The target is diaminopimelate epimerase from Pseudomonadota, an enzyme of bacterial lysine biosynthesis; the sequence used may cover only part of the protein. Its site combines the N-terminal segment, a helix and the loop that follows it, and the binder is a nanobody (VHH).

Target sequence: MKLKFSKMHGLGNDFMVIDGVRQTVSLTPEQIRLLGNRQLGIGFDQLLLVEPAREAGHDFRYRIFNNDGGEVEQCGNGARCFAKFVRDQGLTGKSRIEVETRAA

Starting binder: QVQLVESGGGLVQAGDSLRLSCAASGLDIRNSIMGWFRQAPGREREFVASIFEALGVEYGTDSVKGRFAISRDNAKNTMYLQMNSLKPEDTAVYYCAALRITRSGRLEEYWGQGTQVTVSS

Modelled complex:
Amino acid sequence: MKLKFSKMHGLGNDFMVIDGVRQTVSLTPEQIRLLGNRQLGIGFDQLLLVEPAREAGHDFRYRIFNNDGGEVEQCGNGARCFAKFVRDQGLTGKSRIEVETRAA
Amino acid sequence: QVQLVESGGGLVQAGDSLRLSCAASGLDIRNSIMGWFRQAPGREREFVASIFEALGVEYGTDSVKGRFAISRDNAKNTMYLQMNSLKPEDTAVYYCAALRITRSGRLEEYWGQGTQVTVSS
Repeated sequence: MKLKFSKMHGLGNDFMVIDGVRQTVSLTPEQIRLLGNRQLGIGFDQLLLVEPAREAGHDFRYRIFNNDGGEVEQCGNGARCFAKFVRDQGLTGKSRIEVETRAA
Repeated sequence: QVQLVESGGGLVQAGDSLRLSCAASGLDIRNSIMGWFRQAPGREREFVASIFEALGVEYGTDSVKGRFAISRDNAKNTMYLQMNSLKPEDTAVYYCAALRITRSGRLEEYWGQGTQVTVSS
């Protein structure tokens, strides 16, 4: 299948944003490193994967990966890009979106 | 060893179509990012399009979107660039490139020798 994604910017960082709600996504750290390469890959500082929330009371969660393939906790620019992506893709009509964050 | 060989370049008129091929040996194109770059005289080499077959990811620069399409034939281990509605500004040497991860986890790049595309007005 073809992986759909968006390239986005937030205050000096760039992101590859993937809708994991409408498509099934499984990426290895190696695949993320390949995609993050700025010469032949998509090129990004971070990859944002939008997923359905696991817990009641939340609409979505997101996962953030550095271009070295490692998963990290939420950061400010990632959250802003995530909120814009969710609205732009029509994943919700809400003006305020409840977001589940990655827990330890 | 890895070898990438481009073919299919030539002289065409504006508005024509051309298909470039990149035959790969020594690597499996399904497990690599494969891409096309071009370099016009006096300019820096620029990205044209890439494909990561394992994920079905395709990406192309804005100036060629809608006109160029990247594809592959896995049985022939060959990548293609279909170029439609060619313009004089598409004149360049076109290079095939590949990116893979080695068993040690390193990223390695490979490049072809290039094929000339000339579009006359």

All structures and effects on binding described here come from a prediction model, not from experiment. Residues are numbered sequentially along each chain, without an antibody numbering scheme.

At the start, binder CDR2 lies between the target's N-terminal segment and helix, with F52, L55, V57 and Y59 covering target L3, F5, L27, Q31, L34, L35 and I42. Binder I33, F37, A97 and L99 surround target L40, while CDR3 also reaches target E30, R33, N37 and Q39. Each trial edits the working design, meaning the best binder so far, and is compared with it. Edited positions always belong to the binder.

In trial 1, following F52→Y, G56→A and R100→L, predicted affinity decreases sharply. In the working design, F52 rests against target Q31, L34 and L35, G56 forms a backbone hydrogen bond with target L3, and R100 only grazes target L34. The variant cannot be placed reliably. A hydroxyl among leucines or a methyl beside the paired backbones could be costly, but the effects cannot be separated. The edits are dropped.

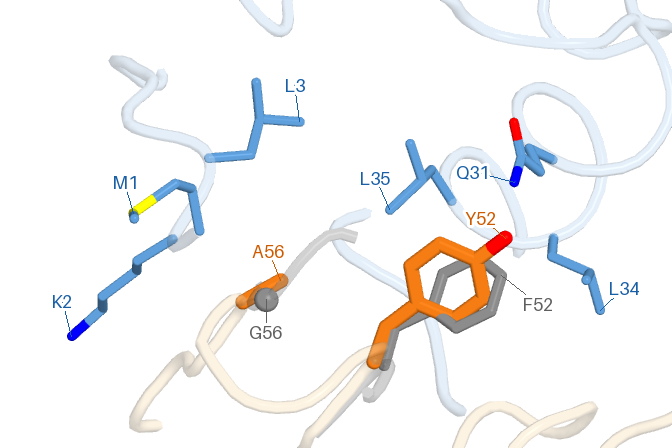
F52→Y and G56→A, overlaid on the earlier pose near target L3, Q31, L34 and L35, with old side chains gray, new ones orange and target residues blue. Dashes in these pictures mark polar contacts in a single prediction; the text follows the consensus of the predictions, so the two can differ.

In trial 2, V57→Y, L99→Y and E109→L are predicted to make a poorer binder, and are discarded. V57 sits among target L3, L35 and I42, L99 lies against target L34, N37 and L40, and E109 hydrogen-bonds to target Q39. No dependable pose emerges, possibly because tyrosines overfill spaces suited to smaller aliphatic groups.

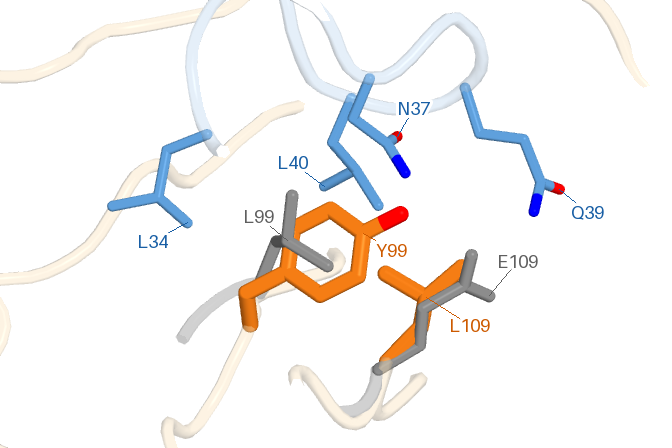
L99→Y and E109→L, overlaid on the earlier pose beside target L34, N37, Q39 and L40.

In trial 3, I33→W, F52→Y and A97→M are expected to weaken binding greatly. I33 normally touches target L34 and L40, F52 the target helix, and A97 target L40. Every replacement adds bulk where the chains already meet, so crowding is plausible, although the new contacts are uncertain. The working design stands.

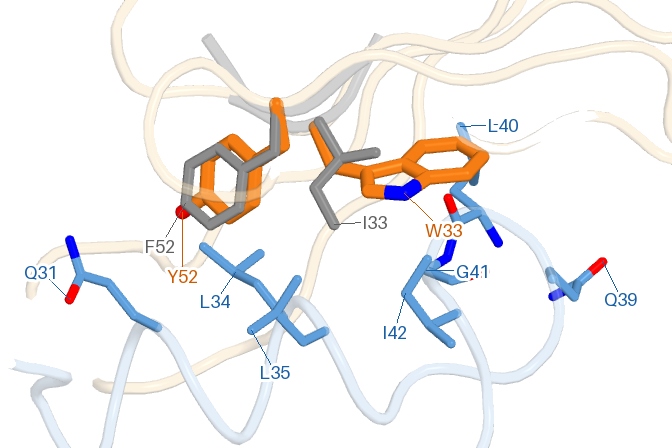
I33→W and F52→Y, overlaid on the earlier pose near target Q31, L34, L35 and L40.

In trial 4, after E58→T and E109→P, computed affinity is roughly maintained. T58, like the glutamate, only brushes the target. P109 gives up the hydrogen bond to target Q39, while binder G56 gains a backbone bond to target M1. The Q39 bond therefore seems dispensable, or at least easily offset. Neither edit is kept.

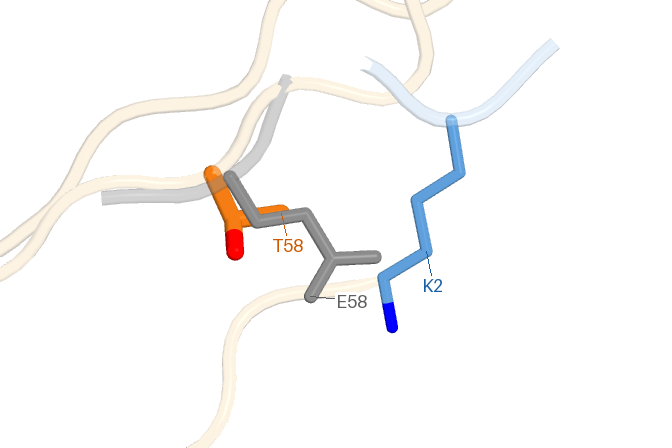
E58→T beside target K2.

In trial 5, G105→I and E109→L are predicted to leave a much poorer binder, and are rejected. The G105 backbone hydrogen-bonds to target R33, and E109 to target Q39, but the variant has no trustworthy placement. Glycine allows tight approaches and backbone angles that isoleucine does not, which may matter in this part of CDR3.

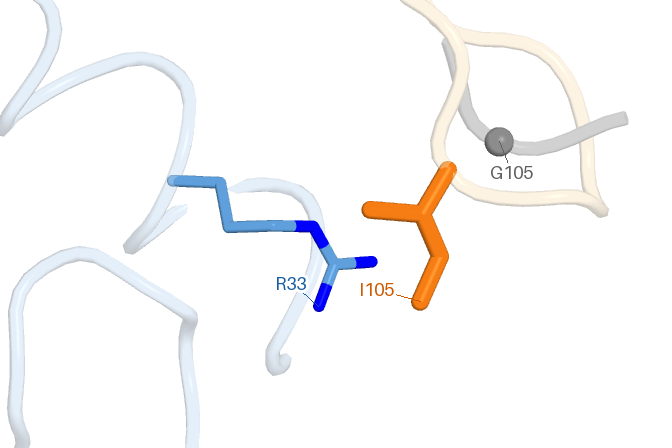
G105→I beside target R33.

In trial 6, L55→I and G56→E are expected to weaken binding. I55 still meets target L27, Q31 and L35 but loses its backbone bond to target L3. E56 keeps its own bond to L3 and adds contacts with target M1 and K2. Elsewhere, binder S50 loses its hydrogen bond to the target L40 backbone, and binder V57 parts from target I42. Gains at the edge apparently fail to repay these losses, and the edits are dropped.

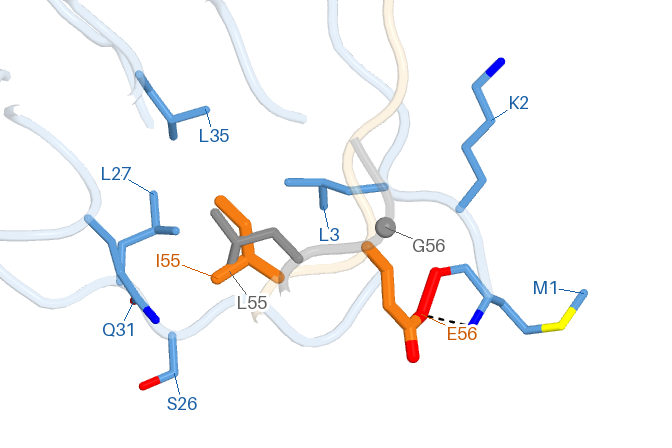
L55→I and G56→E among target M1, K2, L3, L27, Q31 and L35.

In trial 7, following G35→Y and F52→Q, modelled affinity falls steeply, and the working design is retained. G35 lies just within reach of target L40, so a tyrosine may lack room there. Glutamine at 52 would also offer a polar amide to target L34 and L35 in place of a nonpolar ring. Without a reliable pose, both explanations are inferences.

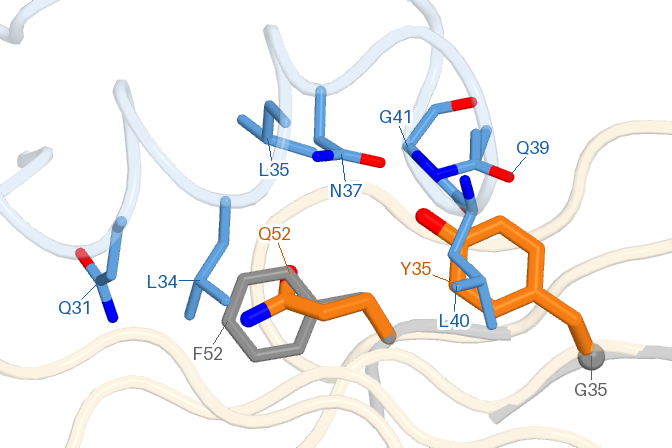
G35→Y and F52→Q, overlaid on the earlier pose near target Q31, L34, L35 and L40.

In trial 8, I33→Y and E109→M are predicted to give a far poorer binder, and the pair is set aside. Tyrosine would have to fit where I33 meets target L34 and L40, and methionine cannot reproduce the hydrogen bond to target Q39. The new arrangement is unresolved. Since losing that bond is tolerated in trial 4, the ring is the likelier problem.

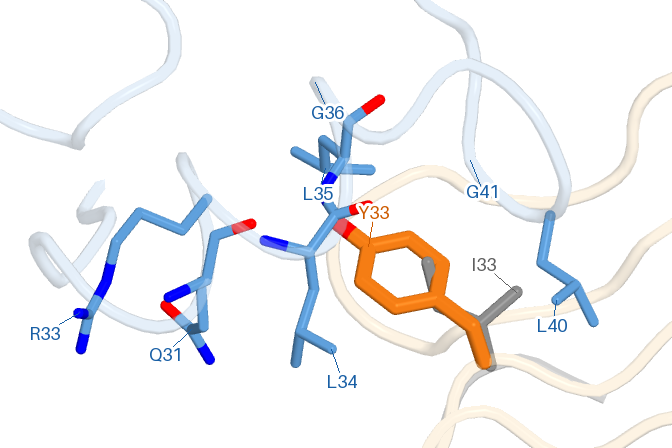
I33→Y, overlaid on the earlier pose near target L34, L35, L40 and G41.

In trial 9, L55→R and G105→H are expected to weaken binding severely. Arginine would bring a charge to where L55 nestles against target L27, Q31 and L35, and histidine adds a side chain where the backbone approaches target R33. Either might explain why no convincing complex is found. Neither is carried forward.

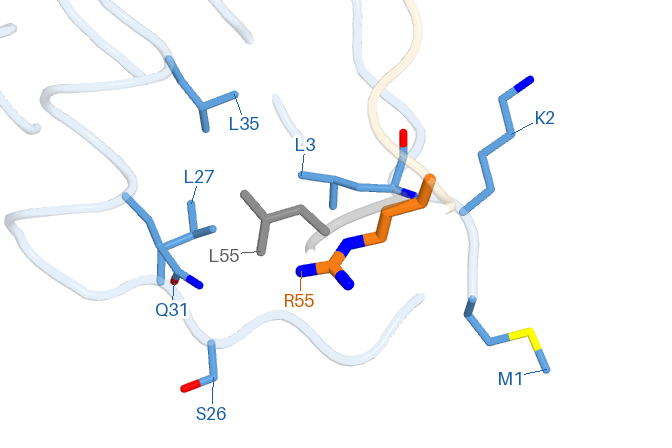
L55→R, overlaid on the earlier pose near target L3, L27, Q31 and L35.

In trial 10, with I33→F, L55→M and E109→F, predicted affinity decreases greatly, and the edits are discarded. The original residues contact target L34 and L40, the patch around target L27, and target Q39, respectively. All the replacements are hydrophobic, yet the variant has no clear binding mode, which suggests that shape matters as well as nonpolar character.

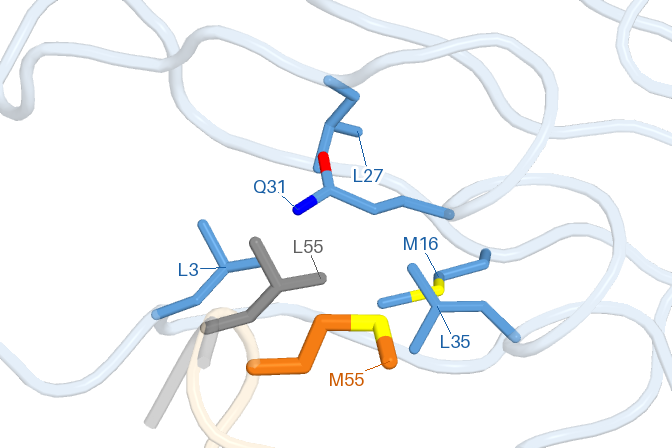
L55→M, overlaid on the earlier pose near target L3, L27, Q31 and L35.

In trial 11, L107→E and E109→D are predicted to make a better binder. L107 leans on target L34, whereas E107 forms a salt bridge with target R33 and a hydrogen bond with target N37. The shorter D109 loses the bond to target Q39 and only skims Q39 and L40. A carboxylate at 107 appears well matched to this polar rim, although the edits are not tested separately. Both enter the working design.

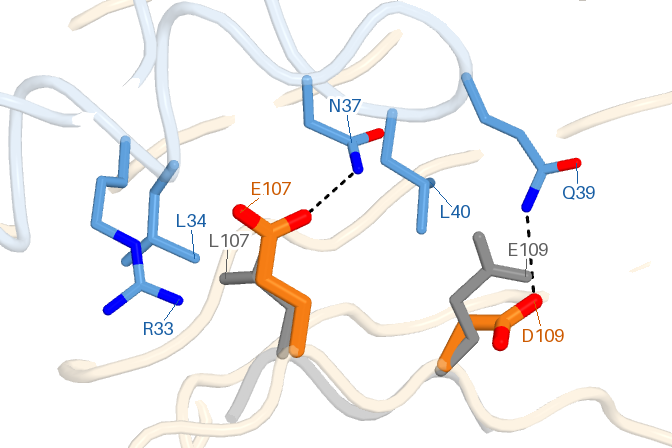
L107→E and E109→D with target R33, L34, N37, Q39 and L40.

In trial 12, I33→M and R103→K are expected to leave binding about as it is. M33 keeps the contacts with target L34 and L40 and extends to target L35 and G41, while binder L55 gains contact with target L3. Position 103 has no lasting contact as either residue. Flexible methionine seems to fit where rings may not, but the added packing brings no evident benefit, and the working design is unchanged.

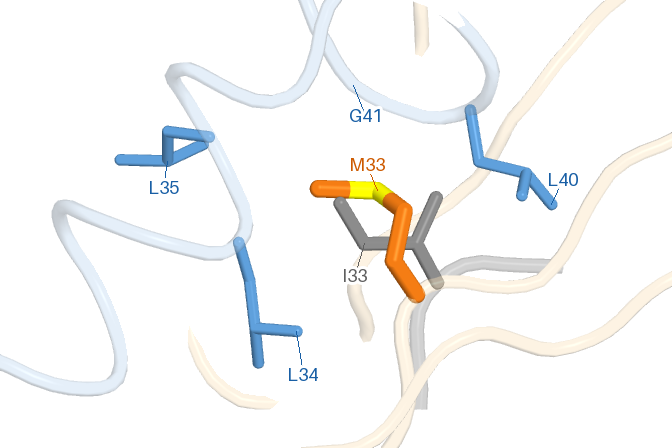
I33→M among target L34, L35, L40 and G41.

In trial 13, after L55→Y and A97→L, computed affinity drops sharply. In the working design, L55 fits against target M1, L27, Q31 and L35, and the A97 methyl meets target L40. Larger groups may push the chains apart, though the variant's position is too uncertain to show this. Neither edit is kept.

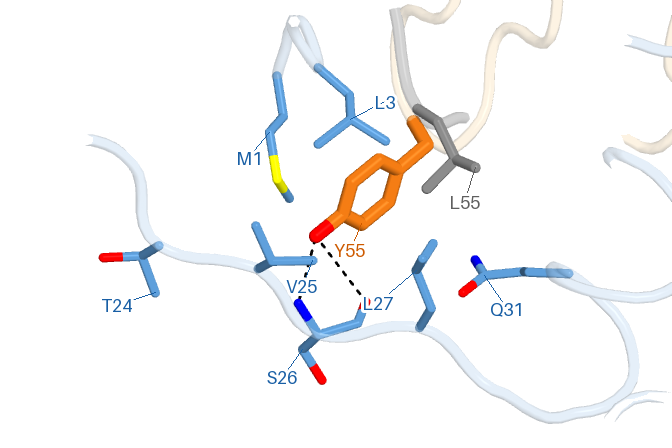
L55→Y near target M1, L3, L27 and Q31.

In trial 14, I33→M and F52→L are predicted to yield a better binder, and both are carried forward. M33 touches target L34, L35 and G41, giving up L40, and L52 keeps target L34 and L35 while releasing Q31. Binder E58 gains a salt bridge with target K2, the backbone bond to target L3 passes from binder L55 to G56, and binder S50 loses its bond to target L40. Given the neutral result of trial 12, the gain may come from L52 or from the way the two new side chains share the helix surface.

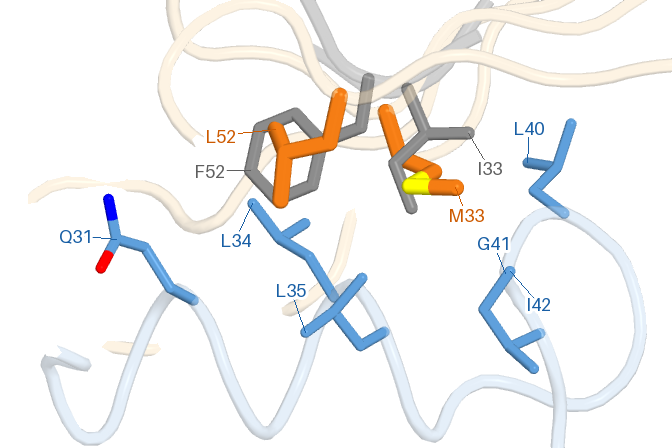
I33→M and F52→L with target Q31, L34, L35, L40 and G41.

In trial 15, L52→H, A98→G and L99→I are expected to weaken binding greatly, and are rejected. No reliable complex is obtained. Histidine would set a polar ring against target L34 and L35, glycine might loosen the backbone where A98 skirts target L40, and isoleucine shifts the branch point of the side chain that meets target L34, N37 and L40.

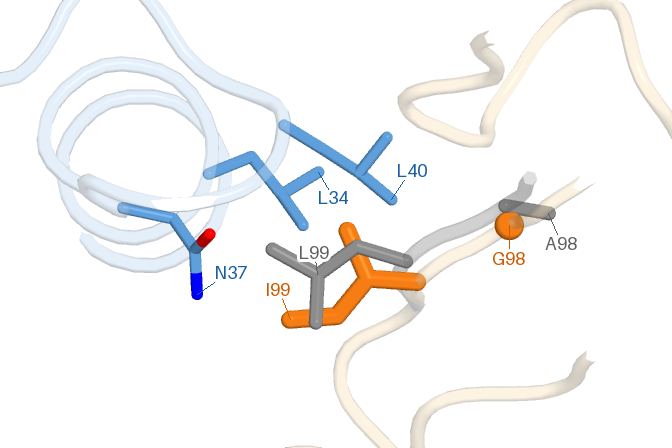
L99→I and A98→G beside target L34, N37 and L40.

In trial 16, following L52→I and G105→F, modelled affinity decreases steeply, so the working design stands. The fate of the L52 contacts with target L34 and L35, and of the G105 bond to target R33, cannot be determined. Every variant replacing G105 fares badly, but always with another edit, so a poor fit of β-branched isoleucine at 52 also remains possible.

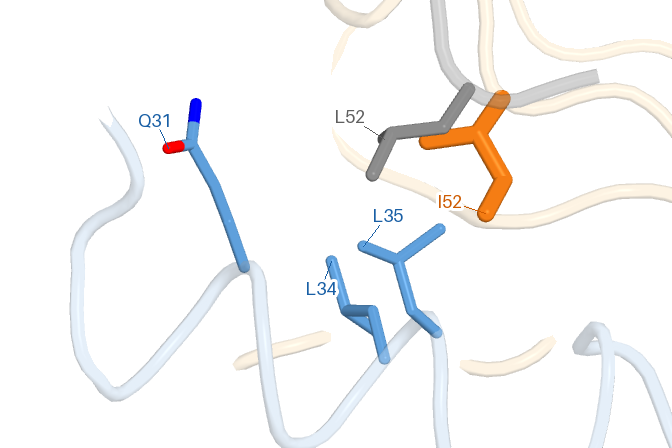
L52→I beside target Q31, L34 and L35.

In trial 17, L55→R, V57→A and E107→K are predicted to leave a far poorer binder, and are dropped. The pose is uncertain, but each edit has a plausible cost. Arginine puts charge near target L27 and L35, alanine withdraws packing from target L3, F5, L35 and I42, and lysine confronts target R33 with a like charge in place of a salt bridge.

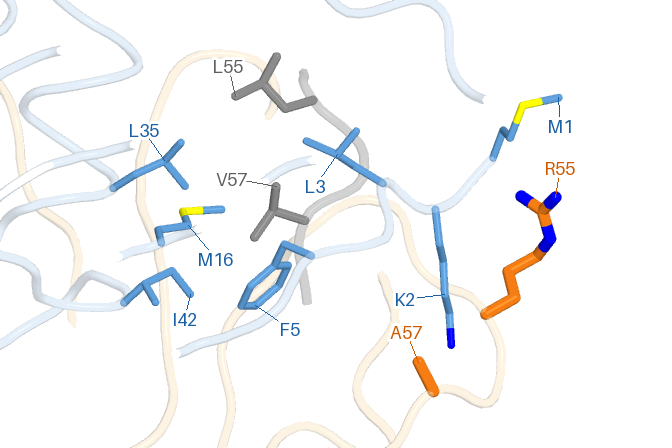
L55→R and V57→A, overlaid on the earlier pose near target L3, F5, L35 and I42.

In trial 18, E53→A, T102→N and D109→M are expected to improve binding, and all are kept. Positions 53 and 102 make no persistent contact before or after. Where D109 hardly reaches the target, M109 settles against target L40. Binder M33 and F47 also close on L40 and binder S50 regains its bond to that residue's backbone, while binder L99 loses touch with it. Better enclosure of L40 is a likely reason, though the other edits may act indirectly. The same methionine appears in the unfavorable trial 8, so any benefit probably depends on its surroundings.

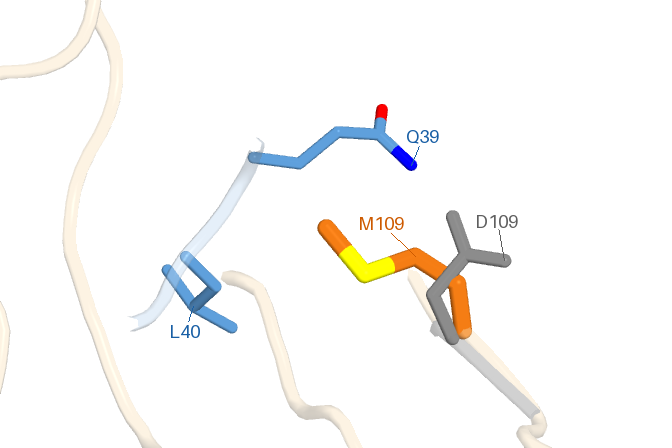
D109→M beside target Q39 and L40.

The design from trial 18 is the best overall. Relative to the start it carries I33→M, F52→L, E53→A, T102→N, L107→E and E109→M. It is predicted to bind far better than the starting nanobody, with moderate confidence in the modelled interface.

Final binder: QVQLVESGGGLVQAGDSLRLSCAASGLDIRNSMMGWFRQAPGREREFVASILAALGVEYGTDSVKGRFAISRDNAKNTMYLQMNSLKPEDTAVYYCAALRINRSGREEMYWGQGTQVTVSS

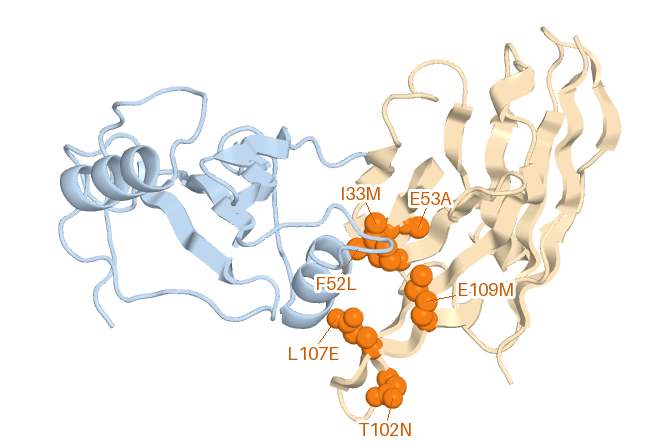
The whole final complex, with the target pale blue, the binder pale orange and side chains that differ from the start as orange spheres.

For this target, the predictions favor a closely fitted nonpolar surface over target L34, L35 and L40. On the binder, this means flexible methionine at 33, leucine at 52, 55 and 99, and an enclosure for L40 formed by M33, F37, F47, A97 and M109, with S50 hydrogen-bonding to its backbone. Binder V57 and Y59 cover target L3, F5 and I42, and the CDR2 backbone pairs with target L3. At the rim, the favored residues are acidic, with binder E107 facing target R33 and N37 and binder E58 facing target K2, while a hydrogen bond to target Q39 appears optional.

The predictions disfavor variants with aromatic rings at binder position 33, polar groups or isoleucine at 52, added bulk at 35 or 97, a positive charge at 107, or the tested replacements of L55, V57, L99 and G105. Because each of these is tried alongside other edits, they are cautions drawn from combinations and not established effects of single residues.